# Design review: an antibody Fv against a Paenibacillus alvei transglycosylase

Target transglycosylase: MNCTCNQCKHEFDIDVQSRVLFDDVEEMYFTCPKCSEHYRVTVSNTDIRKKIKQIQKATADGNVNRMKKLKKQVNKMVEDLKEEVKNHG

Starting Fv: VH: EVKLVESGGGLVQPGGSLKLSCAASGITFSSYDMSWVRQTPEKRLEWVAYINKDGSIKYYPDTVKGRFTISRDNAKNSLYLQMSSLRSEDTAMYYCARVFTINGFKYGMDVWGAGTTVTVSS VL: DIQMTQSPSSLSASLGGKVTITCKASQDISKELAWYQHKPGKGPRLLIQYADKLQPDIPSRFTGSGSGRDYSFSISNLEPEDIAIYYCLQHFFLWTFGGGTQLEIK

Structure prediction before any mutation:
Amino acid sequence: MNCTCNQCKHEFDIDVQSRVLFDDVEEMYFTCPKCSEHYRVTVSNTDIRKKIKQIQKATADGNVNRMKKLKKQVNKMVEDLKEEVKNHG
Amino acid sequence: EVKLVESGGGLVQPGGSLKLSCAASGITFSSYDMSWVRQTPEKRLEWVAYINKDGSIKYYPDTVKGRFTISRDNAKNSLYLQMSSLRSEDTAMYYCARVFTINGFKYGMDVWGAGTTVTVSS
Amino acid sequence: DIQMTQSPSSLSASLGGKVTITCKASQDISKELAWYQHKPGKGPRLLIQYADKLQPDIPSRFTGSGSGRDYSFSISNLEPEDIAIYYCLQHFFLWTFGGGTQLEIK
């Protein structure tokens, strides 16, 4: 995915990386290669990652209703985790 | 620079087979899910195959299931589409495309090749 | 299967004007909808993800909106380079494109 850095206006292809923030919480992010500006894509924990595997299975099974329910659950879990990350530290 | 280049298109008779290739450069190919999408002569876009980054998960629409097989060779930065039992309705421009996935959500295709033409005709 | 009904199939507009294209899904897709521009000889270009999130290198005169089943895409201040076919794509369950809209500029 190509983007323009908001800070320095450099154009680059996004290279998504991950790191552990704390406990089982991981951040997916990328940085501008010119100015090192940090851009968070999302966060996850063990429970979220397990639910994502269930989404993959529901999709393979063609179970649209289960997949929709699981996606809504993951979205809520991610939003709750974002608040936890914001308040940590 | 991210670049995807399709090849292997051509003219084939109904019932025939054809293997398409897509060469990727400028990206860490093994980190990304990939897809094949075709544009029919009527200018409709149709998704025809998906493969995740390590090749363990593949999806197909019913229109091609059992006839098309997507595969990848991450060591060669290459994506493939094996097509068999070809029909006239498979005539299209075939594109390989990169799929971006976050939290189990599969987003649109953000990088595309210029396509390779497949014509299925007597 | 999720079906996408895109309207209109073609339209013509003047330079500097505004056009709007719509897509209706057969079920709620929770904003998992993208918009593409396609010009001859090139692969499609991603303009908008998640209904309203403009890609970083795309001009702000391209906009998207909608929720549930109903989605809209608009181009303002039309330029000659905007002549193309435009497609929506749902990515909620697998991938389904709309039928496409050919934009002409007179």
């Amino acid at each position: 995915m190509n983007c323009t850095c908001n800070q320095c206006k450099h154009e680059f292809d996004i290279d998504v990386q991950s790191r552990v923030l704390f406990d089982d919480v991981e951040e997916m992010y990328f940085t501008c290669p010119k100015c090192s500006e940090h851009y968070r894509v999302t966060v996850s924990n063990t429970d979220i990652r397990k639910k994502i595997k269930q989404i993959q299975k529901a999709t393979a099974d063609g179970n649209v209703n289960r997949m929709k329910k699981l996606k809504k659950q993951v979205n809520k879990m991610v939003e709750d985790l974002k608040e936890e990350v914001k308040n940590h530290g | 620079e991210v670049k995807l280049v399709e090849s292997g298109g051509g003219l084939v008779q109904p019932g025939g087979s054809l293997k398409l290739s897509c060469a990727a450069s400028g990206i860490t190919f093994s980190s990304y899910d990939m897809s094949w999408v075709r544009q029919t002569p009527e200018k409709r876009l149709e998704w025809v195959a998906y493969i995740n980054k390590d090749g363990s998960i593949k999806y197909y629409p019913d229109t091609v299931k059992g006839r098309f097989t997507i595969s990848r060779d991450n060591a060669k930065n290459s994506l493939y589409l094996q097509m068999s039992s070809l029909r006239s309705e498979d005539t299209a421009m075939y594109y390989c495309a990169r799929v971006f996935t976050i939290n189990g959500f599969k987003y649109g295709m953000d990088v595309w090749g210029a396509g390779t033409t497949v014509t299925v005709s007597s | 299967d999720i079906q996408m009904t895109q309207s209109p199939s073609s339209l013509s507009a003047s330079l500097g004007g505004k056009v709007t294209i719509t897509c209706k899904a057969s079920q709620d897709i929770s904003k998992e909808l993208a918009w593409y521009q396609h010009k001859p000889g090139k692969g499609p270009r991603l303009l908008i993800q998640y209904a309203d999130k403009l890609q970083p290198d795309i001009p702000s005169r391209f906009t998207g909106s909608g929720s549930g089943r109903d989605y809209s895409f608009s181009i303002s201040n039309l330029e000659p380079e905007d002549i193309a076919i435009y497609y929506c794509l749902q990515h909620f369950f697998l991938w389904t494109f709309g039928g496409g809209t050919q934009l002409e500029i007179k």

The site spans the target's N-terminal segment (M1 to V16), a strand around T42, and a helical region that mixes nonpolar side chains with K68 and K71. Binder residues carry H: or L: for the heavy or light chain, target residues have no prefix, and numbering is sequential along each chain. None of these designs has been made or assayed, so all structures and binding effects are predictions. The starting Fv is the first lead.

## 1. H:I57Y + H:N103Y

H:I57Y + H:N103Y ranks lower than the starting Fv. In the lead, H:I57 rests on Q56, while H:N103 hydrogen-bonds to T42 and touches I52. The tyrosines may be too bulky, but the design cannot be placed reliably enough to tell.

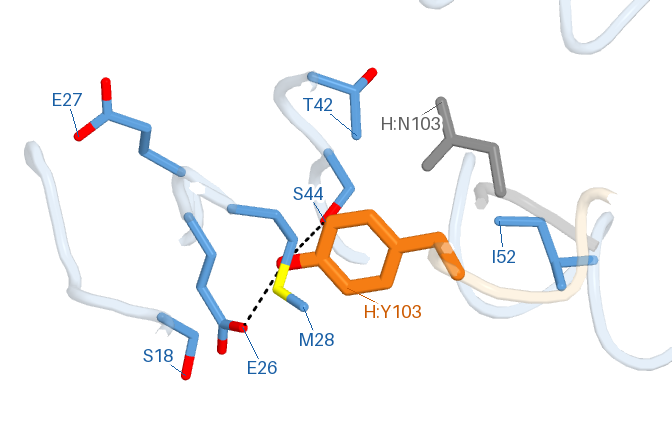
H:N103Y near M28, T42 and I52, with the old side chain gray, the new one orange and target residues blue. In every panel, a dashed line is a polar contact in that particular model; some don't hold up in repeat predictions, and the text doesn't count them.

## 2. H:I57H + L:D28W

H:I57H + L:D28W is predicted to be very harmful. It removes the isoleucine against Q56 and the carboxylate that forms a salt bridge with K68. Either loss could matter, and no dependable model shows where the new rings sit.

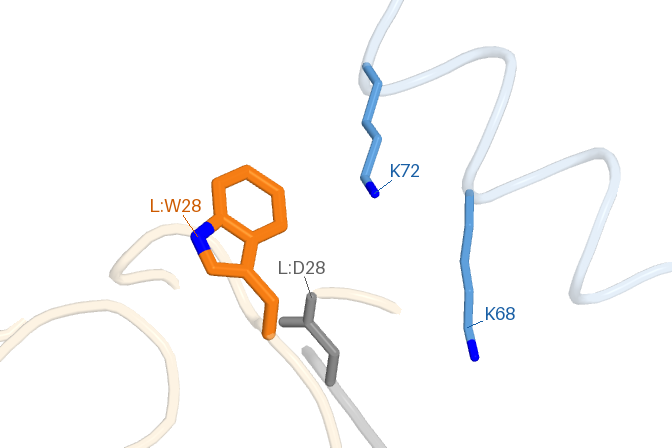
L:D28W beside K68 and K72.

## 3. H:N103L + L:F92L

H:N103L + L:F92L ranks far higher and becomes the current lead. H:L103 trades the hydrogen bond to T42 for packing against M28, T42 and S44. L:L92 keeps M67 and K68, and lies against K71 without the earlier backbone hydrogen bond. Leucine plausibly suits the methionines and lysine stems here, although neither substitution is isolated.

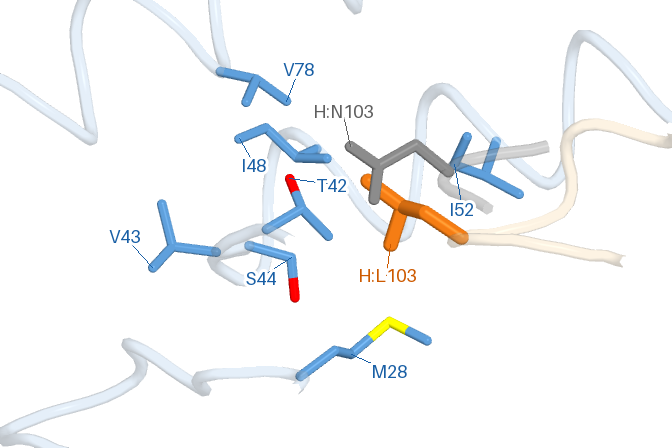
H:N103L among M28, T42, S44 and I52.

## 4. H:F105N + L:Q49N

With H:F105N + L:Q49N, the design ranks far lower than the current lead. The H:F105 ring sits among I52, I55, K71 and V74, whereas asparagine only grazes K71 and N75. The shorter L:N49 also loses M1. Vacating the nonpolar helical patch is a likely cost.

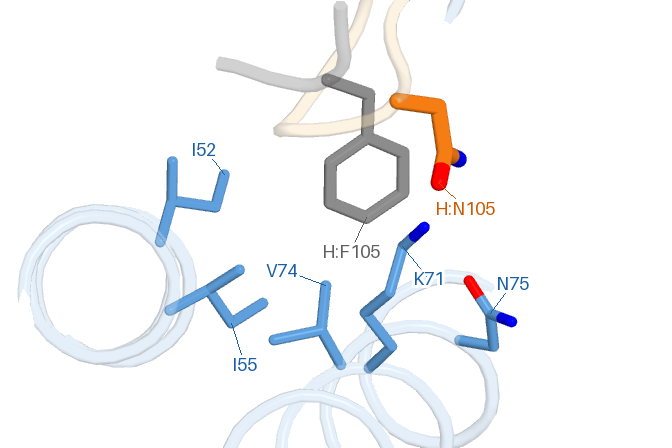
H:F105N facing I52, I55, K71, V74 and N75.

## 5. H:F105Q + L:F93Y

H:F105Q + L:F93Y ranks lower. Glutamine merely brushes K71 and V74, giving up both isoleucines. L:Y93 retains T59, V64 and M67 but loses G62. An amide again seems a poor replacement for the H:F105 ring, though the tyrosine may contribute.

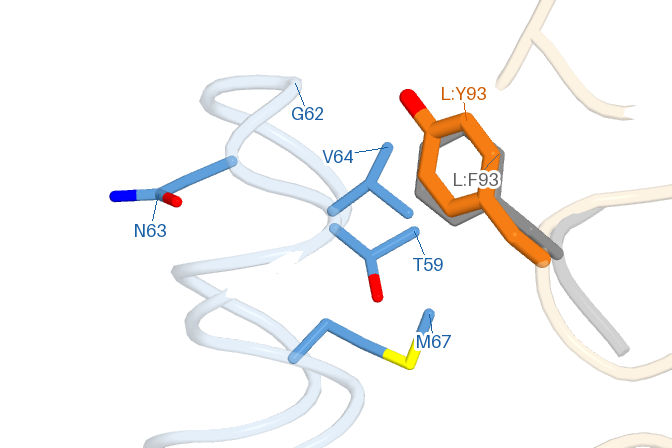
L:F93Y near T59, G62, V64 and M67.

## 6. L:Q49F + L:P56H

The prediction for L:Q49F + L:P56H is strongly harmful. L:F49 loses the glutamine's contact with M1, and L:H56 meets C3, I14, F30 and Y39 where proline meets N2 and C3. H:I57 and H:Y59 lose their interactions with Q56, and H:Y32 its bond to I14, suggesting that the Fv shifts unfavorably.

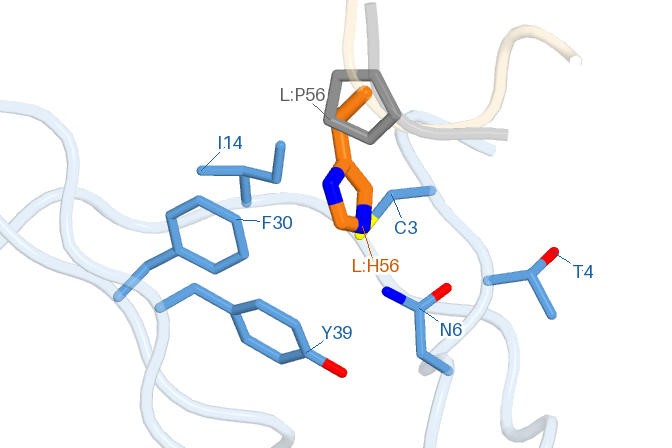
L:P56H near C3, I14, F30 and Y39, with the old binder overlaid on the new pose.

## 7. H:Y32W + L:Q27S

H:Y32W + L:Q27S is predicted to be helpful, and both substitutions are carried forward. Tryptophan replaces a hydrogen bond to the I14 backbone with packing on that residue, which H:F100 now touches too. Serine only skims K68 in this model, where glutamine makes a hydrogen bond. Better burial of I14 may outweigh the lost polar contacts.

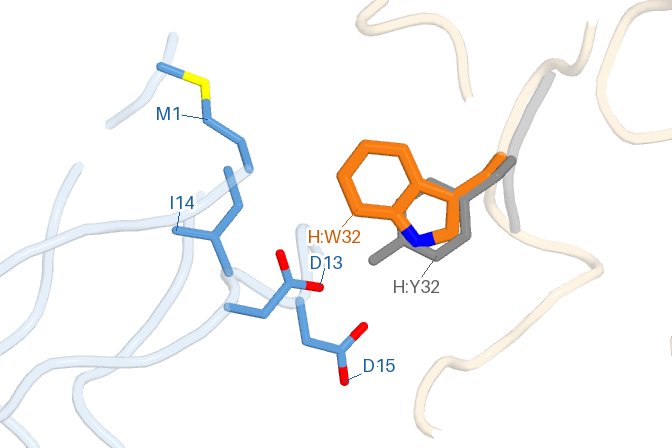
H:Y32W beside M1, D13, I14 and D15.

## 8. H:I57L + H:G104E

Adding H:I57L + H:G104E gives a design that ranks higher and takes over as the current lead. Leucine preserves the contact with Q56. Where glycine scarcely reaches I52, glutamate lies along I52, I55 and Q56 and hydrogen-bonds to Q56. This added contact with the helix is the likelier source of the gain, even though H:F105 loses I55 and H:L103 loses M28.

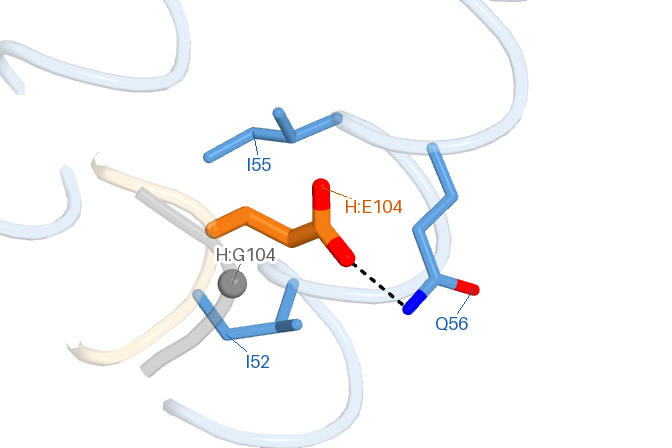
H:G104E alongside I52, I55 and Q56.

## 9. H:W32R + H:L57P

H:W32R + H:L57P ranks far lower. Arginine forms a salt bridge with D13 and a hydrogen bond to the I14 backbone, but gives up the tryptophan's packing against M1 and I14. Proline loses Q56 and may distort CDR-H2. The new polar contacts apparently do not compensate.

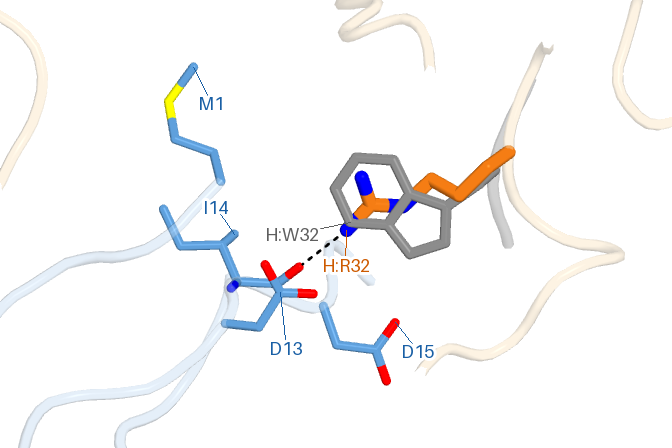
H:W32R beside M1, D13 and I14.

## 10. H:I102L + L:L92R

H:I102L + L:L92R is predicted to be very harmful. In the lead, H:I102 lies on V41 and T42, while L:L92 touches K68 and bonds to K71 through its own backbone. Arginine could be repelled by these lysines, and leucine's different branching could fit the strand poorly. Without a trustworthy structure, both ideas remain conjecture.

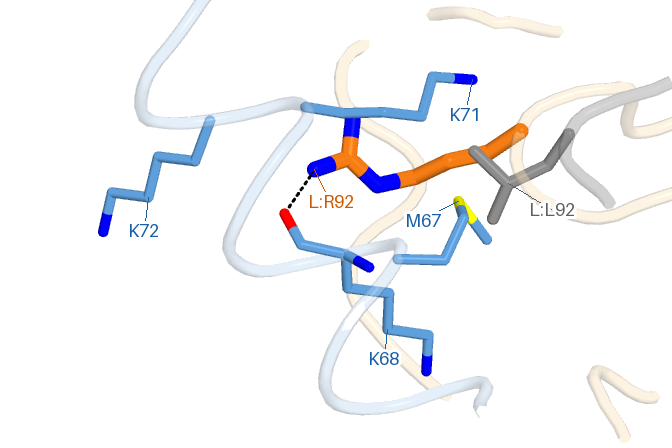
L:L92R near M67, K68, K71 and K72.

## 11. H:E104G + H:F105Y

The design with H:E104G + H:F105Y ranks lower. Glycine surrenders I55 and Q56 and hardly meets I52. Tyrosine keeps the ring against K71 and V74, reaches I52, and hydrogen-bonds to N75 and the K71 backbone. These additions may fail to offset the missing glutamate, or the hydroxyl may carry its own cost.

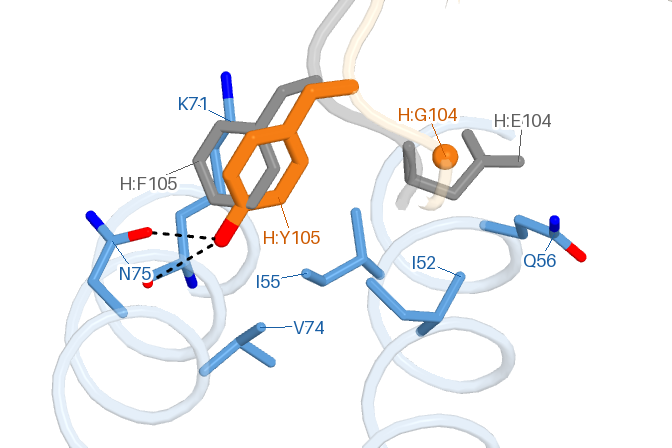
H:E104G + H:F105Y among I52, Q56, K71, V74 and N75.

## 12. H:Y59F + H:T101S

H:Y59F + H:T101S ranks far lower. Phenylalanine covers T59 and A60 as tyrosine does, and serine loses only a marginal contact with M28. Elsewhere, H:L103 exchanges S44 for M28, H:E104 leaves I55, and L:S27 loses the hydrogen bond it makes to K68 in the current lead. The local contacts do not explain so large a drop.

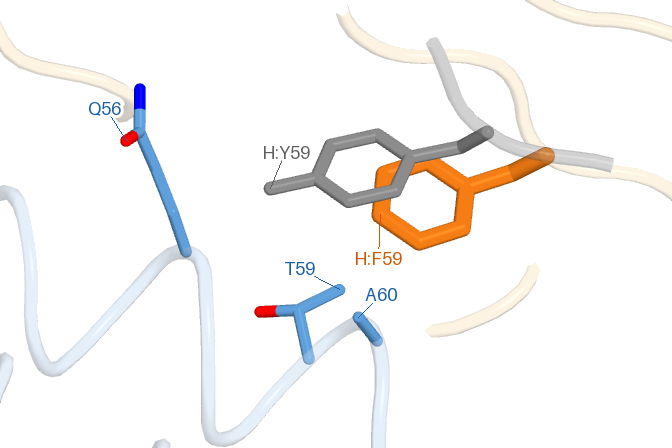
H:Y59F next to Q56, T59 and A60.

## 13. H:W32D + H:F105Y

A strongly harmful effect is predicted for H:W32D + H:F105Y. Aspartate abandons M1 and I14 and brings negative charge to the region around D13. H:Y105 keeps K71 and V74, adds I55 and hydrogen-bonds to N75, but neighboring H:E104 loses packing against I55 and Q56. Both parts of the site may suffer.

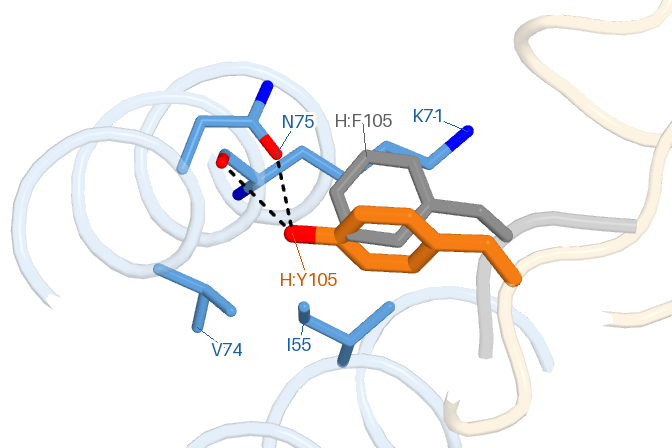
H:F105Y facing I55, K71, V74 and N75.

## 14. H:E104G + L:K53Q

H:E104G + L:K53Q ranks lower. Neither L:K53 nor its replacement holds a consistent contact with the target, while glycine again removes the side chain spanning I52, I55 and Q56. This points to the value of H:E104, though an indirect effect of removing the lysine remains possible.

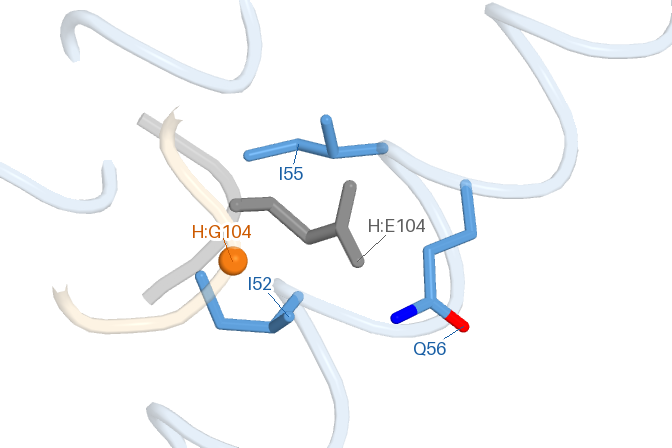
H:E104G alongside I52, I55 and Q56.

## 15. L:D28W + L:L92M

L:D28W + L:L92M is predicted to be harmless, ranking about level with the current lead, which stays in place. Like L:D28, tryptophan bonds to K68 through its backbone, which may explain the tolerance. Methionine preserves the leucine's interactions with K68 and K71 and adds packing on K71, with no evident net benefit.

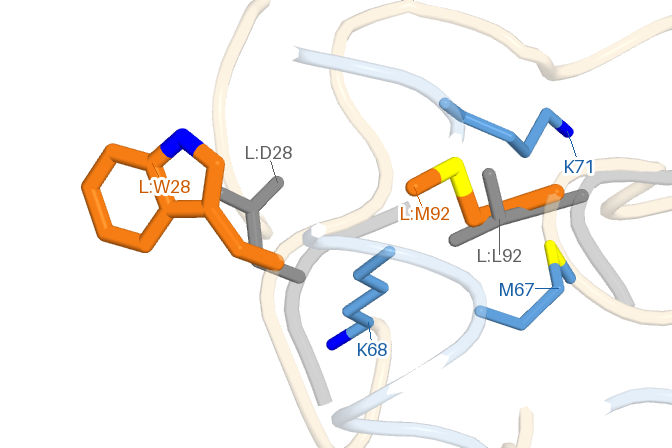
L:D28W + L:L92M around M67, K68 and K71.

## 16. H:F100V + L:L92F

With H:F100V + L:L92F, the design ranks far lower. H:F100 spans M1, I14 and V16, whereas valine reaches only M1, and H:W32 loses its own contact with M1. L:F92 keeps the leucine's contacts and adds packing against M67 and K71. The thinner cover of the N-terminal patch is a plausible cause, but phenylalanine at L:92 may also fit less well.

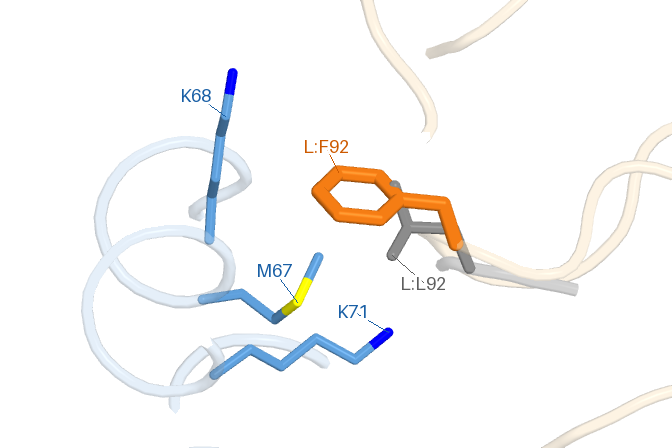
L:L92F near M67, K68 and K71.

## Final design

Design 8 is the best overall, ranking far higher than the start with a confidently predicted interface. It carries H:Y32W + H:I57L + H:N103L + H:G104E + L:Q27S + L:F92L.

Final Fv: VH: EVKLVESGGGLVQPGGSLKLSCAASGITFSSWDMSWVRQTPEKRLEWVAYINKDGSLKYYPDTVKGRFTISRDNAKNSLYLQMSSLRSEDTAMYYCARVFTILEFKYGMDVWGAGTTVTVSS VL: DIQMTQSPSSLSASLGGKVTITCKASSDISKELAWYQHKPGKGPRLLIQYADKLQPDIPSRFTGSGSGRDYSFSISNLEPEDIAIYYCLQHLFLWTFGGGTQLEIK

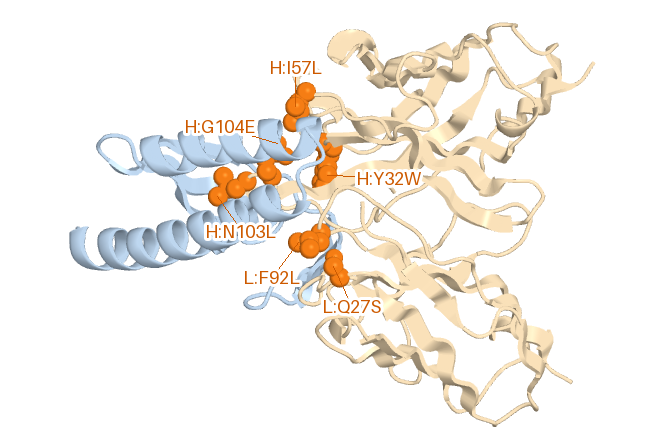
The final complex, with the target pale blue, the binder pale orange and side chains that differ from the start as orange spheres.

## What the target wants

Because substitutions come in pairs, preferences at single positions are inferences. The predictions favor a largely nonpolar CDR-H3 that bridges the site. Large aromatics at H:100 and, in CDR-H1, H:32 cover M1 and I14. H:I102 and H:L103 supply aliphatic packing around T42. Against the helices, the favored residues are glutamate at H:104, long enough to cross I52 and I55 and bond to Q56, and phenylalanine at H:105, against K71 and V74.

Around this core, the predictions favor leucine or isoleucine at H:57, leucine or methionine at L:92, and keeping H:Y59, H:T101, L:Q49, L:P56 and L:F93. L:28 appears permissive when only its backbone engages K68.

They disfavor charged residues at H:32, a smaller side chain at H:100, glycine at H:104 and amides at H:105. Designs with tyrosine at H:103 or H:105, a ring at H:57 or arginine at L:92 also rank lower. Above all, they argue against trading nonpolar packing for an extra hydrogen bond or salt bridge.